# Fitting a nanobody to a Microviridae nonstructural protein

How can one binder satisfy a surface that mixes exposed backbone, small hydrophobic side chains and charges of both signs? That is the problem posed by a helix, a strand and nearby loops on our target, a nonstructural protein from unclassified Microviridae. Every structure and binding outcome here comes from computation, and none from measurement.

Target sequence: MVLHGYSVFDRKALVYHAPWFAVSDGAAARSFADLATDPNTSVGRHPGDYVLFLVADWDDTAGVVVPIHPALHVVDALSLVPQRQPDFFSGTDDLTRAATNRNGKEVI

Starting nanobody: QVQLVESGGGLVQAGGSLRLSCAASGSTSGIYYMGWYRQAPGKERELVAAIFFRDGSTYYADSVKGRFTISRDNAKNTVYLQMNSLKPEDTAVYYCAAYPSPDPDGYWGQGTQVTVSS

Modelled complex:
Amino acid sequence: MVLHGYSVFDRKALVYHAPWFAVSDGAAARSFADLATDPNTSVGRHPGDYVLFLVADWDDTAGVVVPIHPALHVVDALSLVPQRQPDFFSGTDDLTRAATNRNGKEVI
Amino acid sequence: QVQLVESGGGLVQAGGSLRLSCAASGSTSGIYYMGWYRQAPGKERELVAAIFFRDGSTYYADSVKGRFTISRDNAKNTVYLQMNSLKPEDTAVYYCAAYPSPDPDGYWGQGTQVTVSS
Repeated sequence: MVLHGYSVFDRKALVYHAPWFAVSDGAAARSFADLATDPNTSVGRHPGDYVLFLVADWDDTAGVVVPIHPALHVVDALSLVPQRQPDFFSGTDDLTRAATNRNGKEVI
Repeated sequence: QVQLVESGGGLVQAGGSLRLSCAASGSTSGIYYMGWYRQAPGKERELVAAIFFRDGSTYYADSVKGRFTISRDNAKNTVYLQMNSLKPEDTAVYYCAAYPSPDPDGYWGQGTQVTVSS
């Protein structure tokens, strides 16, 4: 069974957190979502600052960690949490549509 | 530069099924993730299901696990959400989203209404 190494990147501190292994991007994303929805974690309090990356493979034949560089983007924490983004203010507020840049360049 | 077109929404009785489709066009080669989100009136938009293009793995919200299935047709850049055993609580506008780069905003469809009557 192949395992992959995942790390949470703090884009403000420019630091990759200690990695963990999971069987897939979806499995790692579930663990990351648990952090992103927990207000007792920094990811939960500041989801806009955190990104999940794939950083390594585990070679179970050779017993080694094989680095993946550059790290591969998996998902942003913001994509995994309930959103307070424009709940259609782009569809329900014509005036602010011209003045707003909430979350999407296409809304402007 | 990615356009998403959702279809398949509508009105259905509780216990019924619907299949949503989301077709992506434009500059789709960089898409690494597509997901379905929903927003009921007065509630926050929530991720319902996602598919990761690198390995084909999926994610489901606990509220829909076992009832909904996300799938992808690579040849047509189309993602589907099969919704079975629908409940009134599933009533919402369903949005498709695609992330072709590490851009937290992504691209979004217009939304398709799903209404489940009891």

Numbering is sequential along each chain, rather than by an antibody scheme. Each variant is made from, and compared with, the best design so far: the incumbent.

## 1. Positions 52 and 105

Problem: We mutate F to S at position 52 and D to S at position 105. Binder F52 rests against target D25, G26, A29 and V74; D105 has no lasting contact. Is my colleague right to expect poorer binding?

Solution: Yes, predicted binding is far poorer, with no reliable pose. Losing the ring that bridges helix and strand is a plausible cause, though the mutations are not separated.

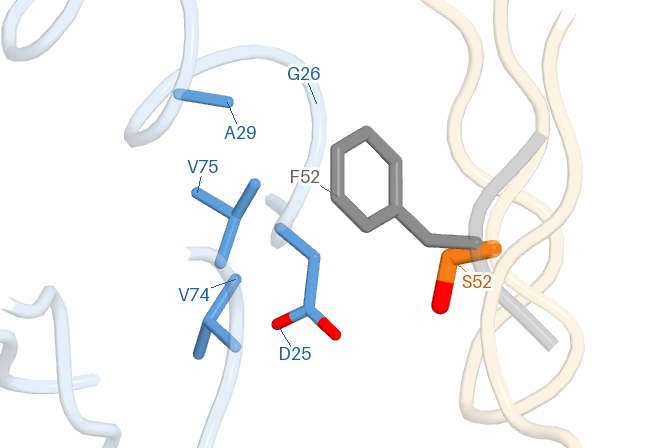
F to S at position 52, overlaid on the earlier pose near target G26, A29 and V74, with the old side chain gray, the new orange and target residues blue. Here and below, any dashes link polar atoms that lie close in one sampled model; the discussion ignores those that don't recur across predictions.

## 2. Positions 32 and 55

Problem: We mutate Y to N at position 32 and D to Q at position 55. Binder Y32 lies against target H73 and V74; D55 hydrogen-bonds to target D25's backbone despite their like charges. Is the predicted binding stronger or weaker?

Solution: Much weaker, and the pose is uncertain. Removing a like charge does not ensure a gain, and either mutation could be responsible.

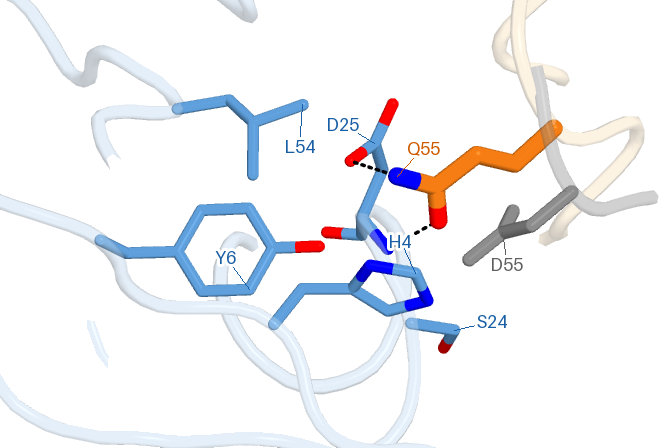
D to Q at position 55, near target S24 and D25.

## 3. Positions 55 and 105

Problem: We mutate D to G at position 55, which contacts target D25, and D to W at position 105, which has no steady partner. How would you describe the predicted impact?

Solution: Strongly negative, leaving no dependable pose. Glycine may forfeit the backbone hydrogen bond, but tryptophan's bulk could also interfere.

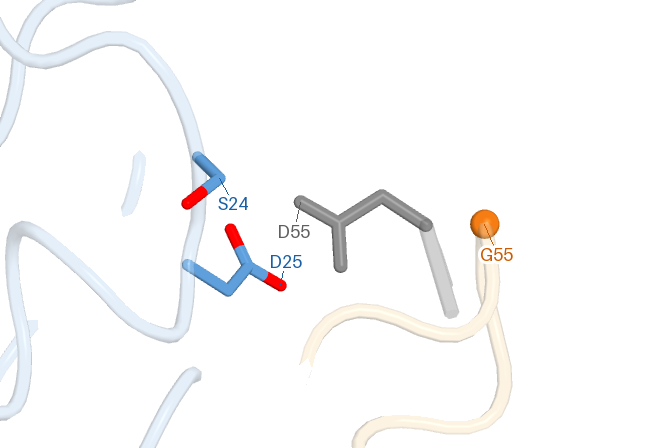
D to G at position 55, overlaid on the earlier pose beside target S24 and D25.

## 4. Positions 99 and 104

Problem: We mutate Y to F at position 99 and P to R at position 104. These CDR3 residues only graze target S79 and D76, respectively. Should we expect poorer binding, as my colleague does?

Solution: No, predicted binding improves, and this variant becomes the incumbent. F99 still grazes S79 and R104 finds no steady partner, while binder Y33 gains a hydrogen bond to S79. Any benefit may be indirect, and neither mutation can claim it alone.

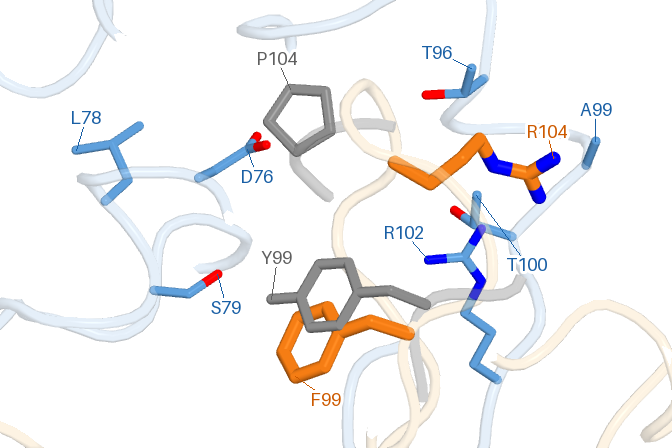
P to R at position 104 and Y to F at position 99, near target D76 and S79.

## 5. Position 32

Problem: We mutate Y to N at position 32 alone. In the incumbent, this CDR1 tyrosine packs against target H73 and V74 and hydrogen-bonds to H73. Is the variant modelled as stronger or weaker?

Solution: Stronger, so we keep it. N32 retains a bond to H73 and adds bonds to the backbone of H73 and V74. A short amide, both donor and acceptor, seems to suit this strand. In hindsight, suspicion in variant 2 shifts toward Q55.

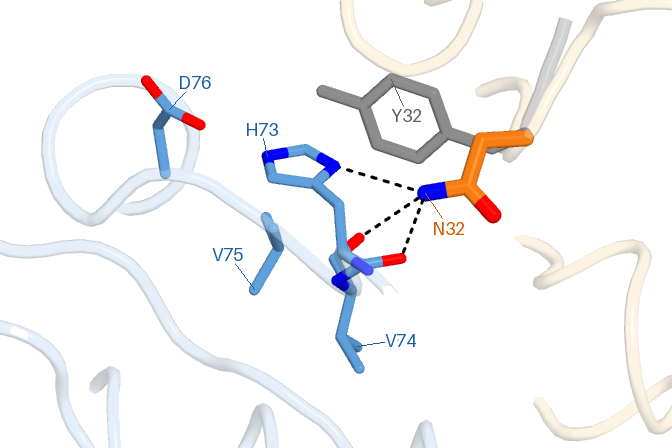
Y to N at position 32, beside target H73 and V74.

## 6. Position 52

Problem: We mutate F to H at position 52, where CDR2 covers target D25, G26, A29 and V74. What impact would you predict?

Solution: A large negative one, with no convincing pose. Histidine is aromatic but smaller and more polar, so this patch probably wants a broad hydrophobic ring.

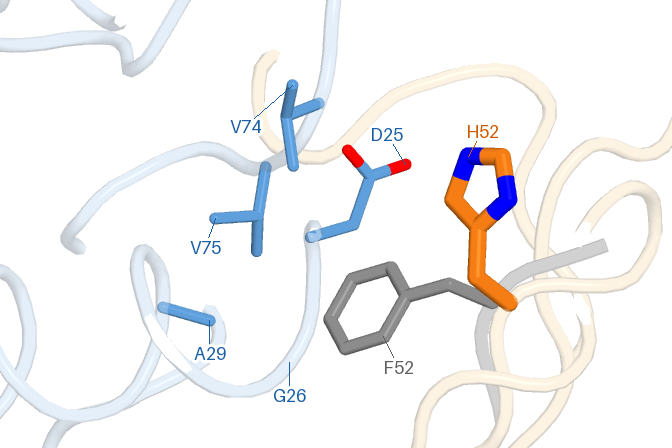
F to H at position 52, overlaid on the earlier pose near target G26, A29 and V74.

## 7. Positions 100 and 104

Problem: We mutate P to K at position 100 and R to N at position 104. Binder P100 has no steady contact; R104 now lies against the similarly positive target R11. My colleague predicts poorer binding; do you agree?

Solution: Predicted binding actually improves, and both mutations enter the incumbent. The pose shifts: N104 packs against target H73 and D76 and hydrogen-bonds to S79, while K100 has no steady partner. Binder Y33 settles against S79, and binder S101 bonds to H73 as N32 loses one bond there. Trading repulsion for a hydrogen bond may help, though neither mutation is isolated.

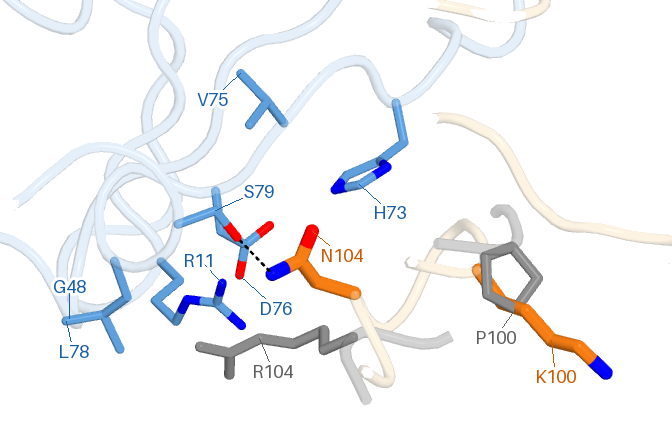
R to N at position 104 and P to K at position 100, near target R11, H73, D76 and S79.

## 8. Position 102

Problem: We mutate P to G at position 102, which only brushes target H73. Do you expect a stronger or weaker binder?

Solution: Far weaker, by prediction. G102 still brushes H73, but the pose moves. Binder N32 regains its bond to H73, whereas S101 loses its own, and N104 loses both its H73 packing and its S79 bond. Proline's rigidity probably holds CDR3 in shape.

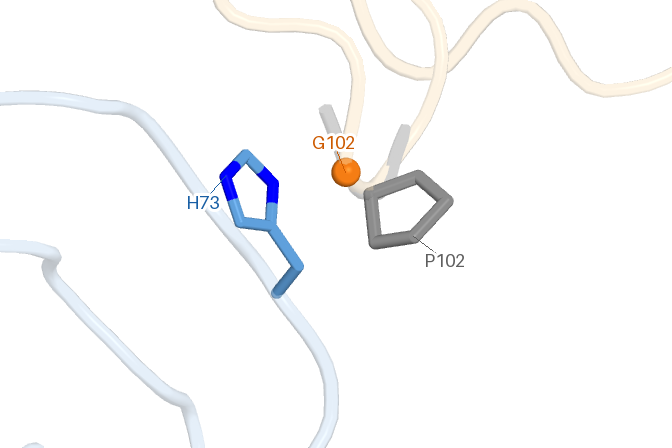
P to G at position 102, beside target H73.

## 9. Positions 33 and 57

Problem: We mutate Y to I at position 33 and S to H at position 57. Binder Y33 packs against target V75 and S79 and hydrogen-bonds to S79; S57 bonds to the backbone of target D25 and G26. What is the likely impact?

Solution: Predicted binding falls sharply, without a reliable pose. Isoleucine lacks a hydroxyl and histidine may crowd the helix; either could be the cause.

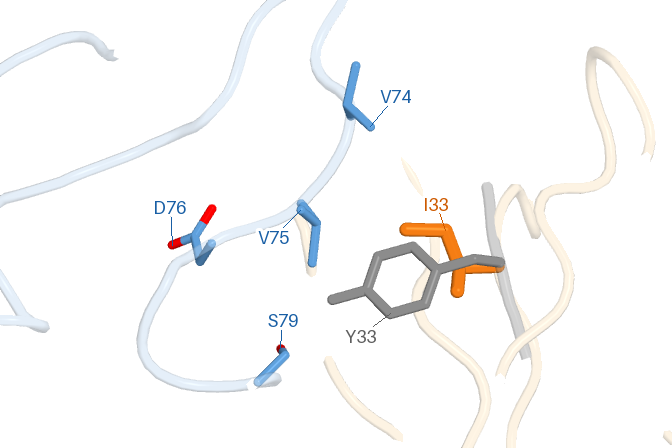
Y to I at position 33, overlaid on the earlier pose near target V75 and S79.

## 10. Position 57

Problem: We mutate S to Y at position 57, which hydrogen-bonds to the backbone of target D25 and G26. Is my colleague's expectation of poorer binding justified?

Solution: Yes, the prediction is far worse and the pose uncertain. Tyrosine keeps a hydroxyl but holds it much farther out. Together with H57, this suggests that only a small side chain fits.

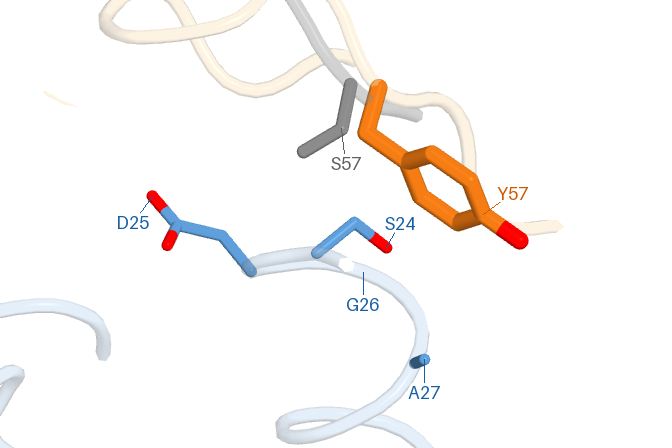
S to Y at position 57, near target D25 and G26.

## 11. Positions 33 and 107

Problem: We mutate Y to Q at position 33 and Y to G at position 107. Binder Y33 engages target V75 and S79; Y107 has no lasting contact. Is predicted binding stronger or weaker?

Solution: Much weaker. In a shifted pose, Q33 merely skims target V74 and V75 and G107 has no steady partner, although binder S101 gains a bond to H73's backbone. Losing Y33's contacts may matter, but G107 could also loosen the loop.

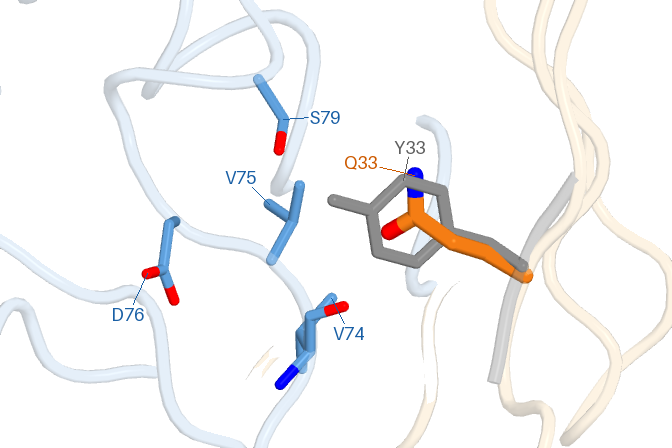
Y to Q at position 33, near target V74, V75 and S79.

## 12. Positions 102 and 104

Problem: We mutate P to G at position 102 and N to P at position 104. Binder P102 grazes target H73; N104 contacts H73, D76 and S79. How would you describe the computed impact?

Solution: Strongly negative. The pose shifts, G102 still grazes H73, and P104 touches only D76. Binder N32 trades its two backbone bonds for one to H73, and S101 loses its H73 bond. Since G102 is harmful alone, we cannot judge P104 separately.

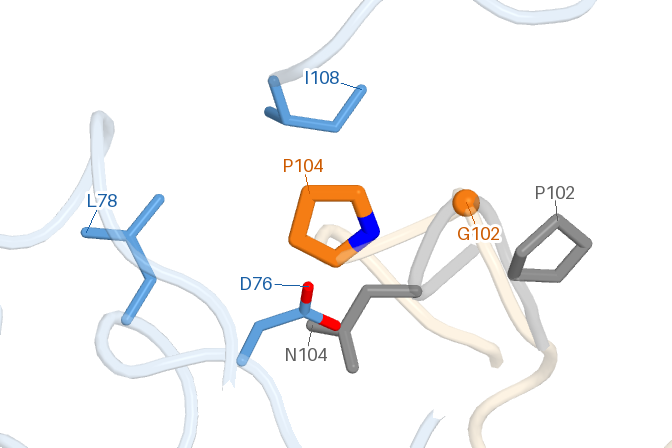
N to P at position 104 and P to G at position 102, near target D76 and L78, with the old binder overlaid on the new pose.

## 13. Positions 102 and 104 again

Problem: We mutate P to L at position 102, beside target H73, and N to I at position 104, against H73, D76 and S79. My colleague expects poorer binding; what is your opinion?

Solution: Your colleague's view matches the prediction, by a wide margin. L102 packs against H73 and bonds to it through its own backbone, and N32 gains a bond there. However, the pose moves, S101 loses H73, and I104 retains only D76. The gains apparently cannot replace the loop's earlier arrangement.

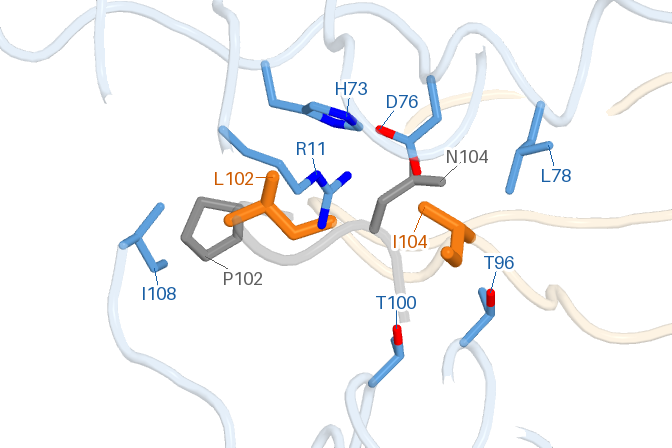
N to I at position 104 and P to L at position 102, near target H73 and D76.

## 14. Positions 33 and 52

Problem: We mutate Y to I at position 33 and F to L at position 52. The old rings cover target V75 and S79, and D25, G26, A29 and V74, respectively. Would you predict stronger or weaker binding?

Solution: Far weaker, with no trustworthy pose predicted. Hydrophobicity alone seems insufficient at one or both positions.

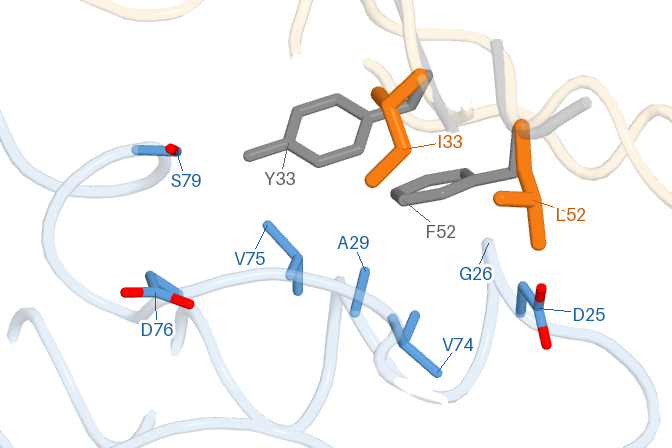
Y to I at position 33 and F to L at position 52, overlaid on the earlier pose near target A29, V74, V75 and S79.

## 15. Position 54

Problem: We mutate R to V at position 54. Binder R54 forms a salt bridge with target D25 and lies against target L54. What is the expected impact?

Solution: Severely negative, and no pose is modelled with confidence. Valine lacks both charge and reach, and probably leaves binder D55's repulsion with D25 uncompensated.

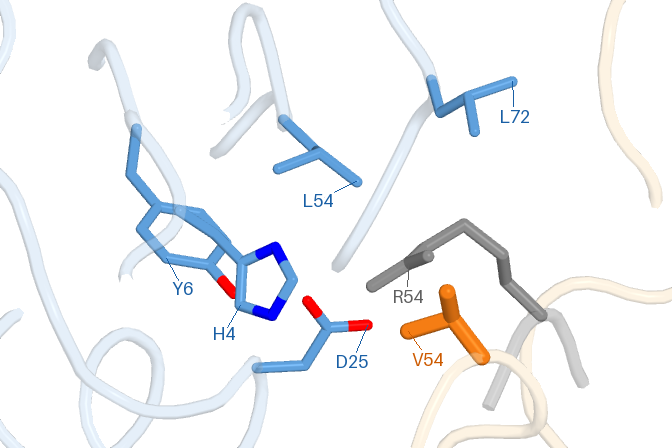
R to V at position 54, near target D25 and L54.

## 16. Position 32

Problem: We mutate N to K at position 32, which hydrogen-bonds to the backbone of target H73 and V74. Is my colleague right to predict poorer binding?

Solution: Yes, predicted binding is much poorer. K32 hardly reaches H73 and the pose shifts. Binder S101 loses H73 and N104 loses D76, though framework Y95 picks up target F88. Long, flexible lysine apparently cannot reproduce the amide's bonds.

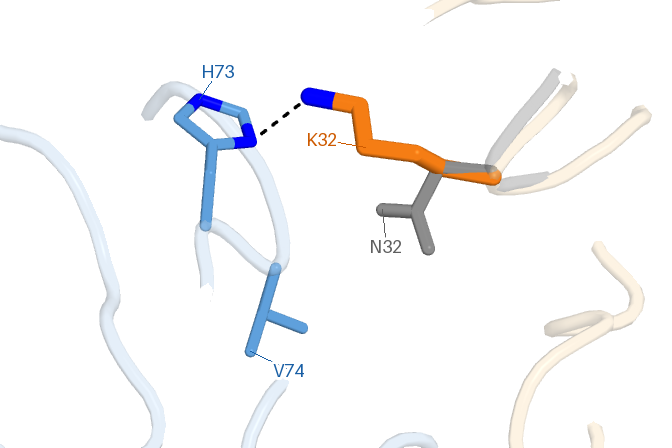
N to K at position 32, beside target H73 and V74.

## What this target wants

The best design is variant 7, carrying N32, F99, K100 and N104. Its interface is modelled confidently, and its predicted binding is far better than the start's.

Final nanobody: QVQLVESGGGLVQAGGSLRLSCAASGSTSGINYMGWYRQAPGKERELVAAIFFRDGSTYYADSVKGRFTISRDNAKNTVYLQMNSLKPEDTAVYYCAAFKSPDNDGYWGQGTQVTVSS

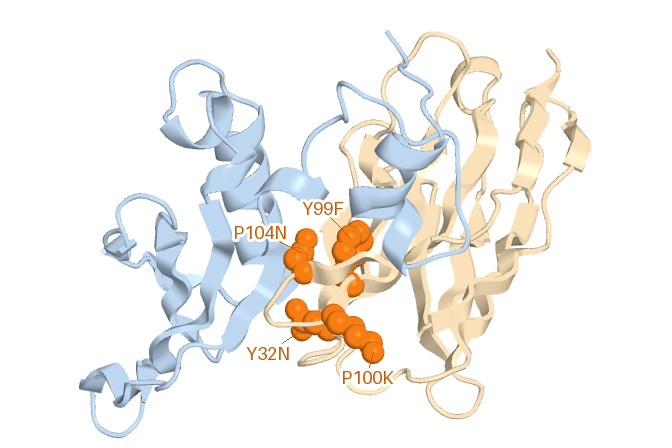
The final complex, with the target pale blue, the binder pale orange and side chains that differ from the start as orange spheres.

At the target's helix, the predictions favor a hydrophobic ring at binder position 52, a long positive side chain at 54 facing D25, and a small hydrogen-bonding residue at 57. Along the strand and toward S79, they favor a short amide at 32 and proline at 102, which seems to position S101 and N104. Support for Y33, D55 and N104 is less direct, coming from paired mutations.

The binder's framework also contributes, though it is never varied here: Y37, E44, R45 and L47 meet the target between S79 and Q83, while D62 pairs with target R30, beside CDR2's Y59.

The predictions argue against polarity at 52, bulk at 57, losing arginine at 54, lysine at 32 and loosening CDR3, even where the replaced residue scarcely touches the target.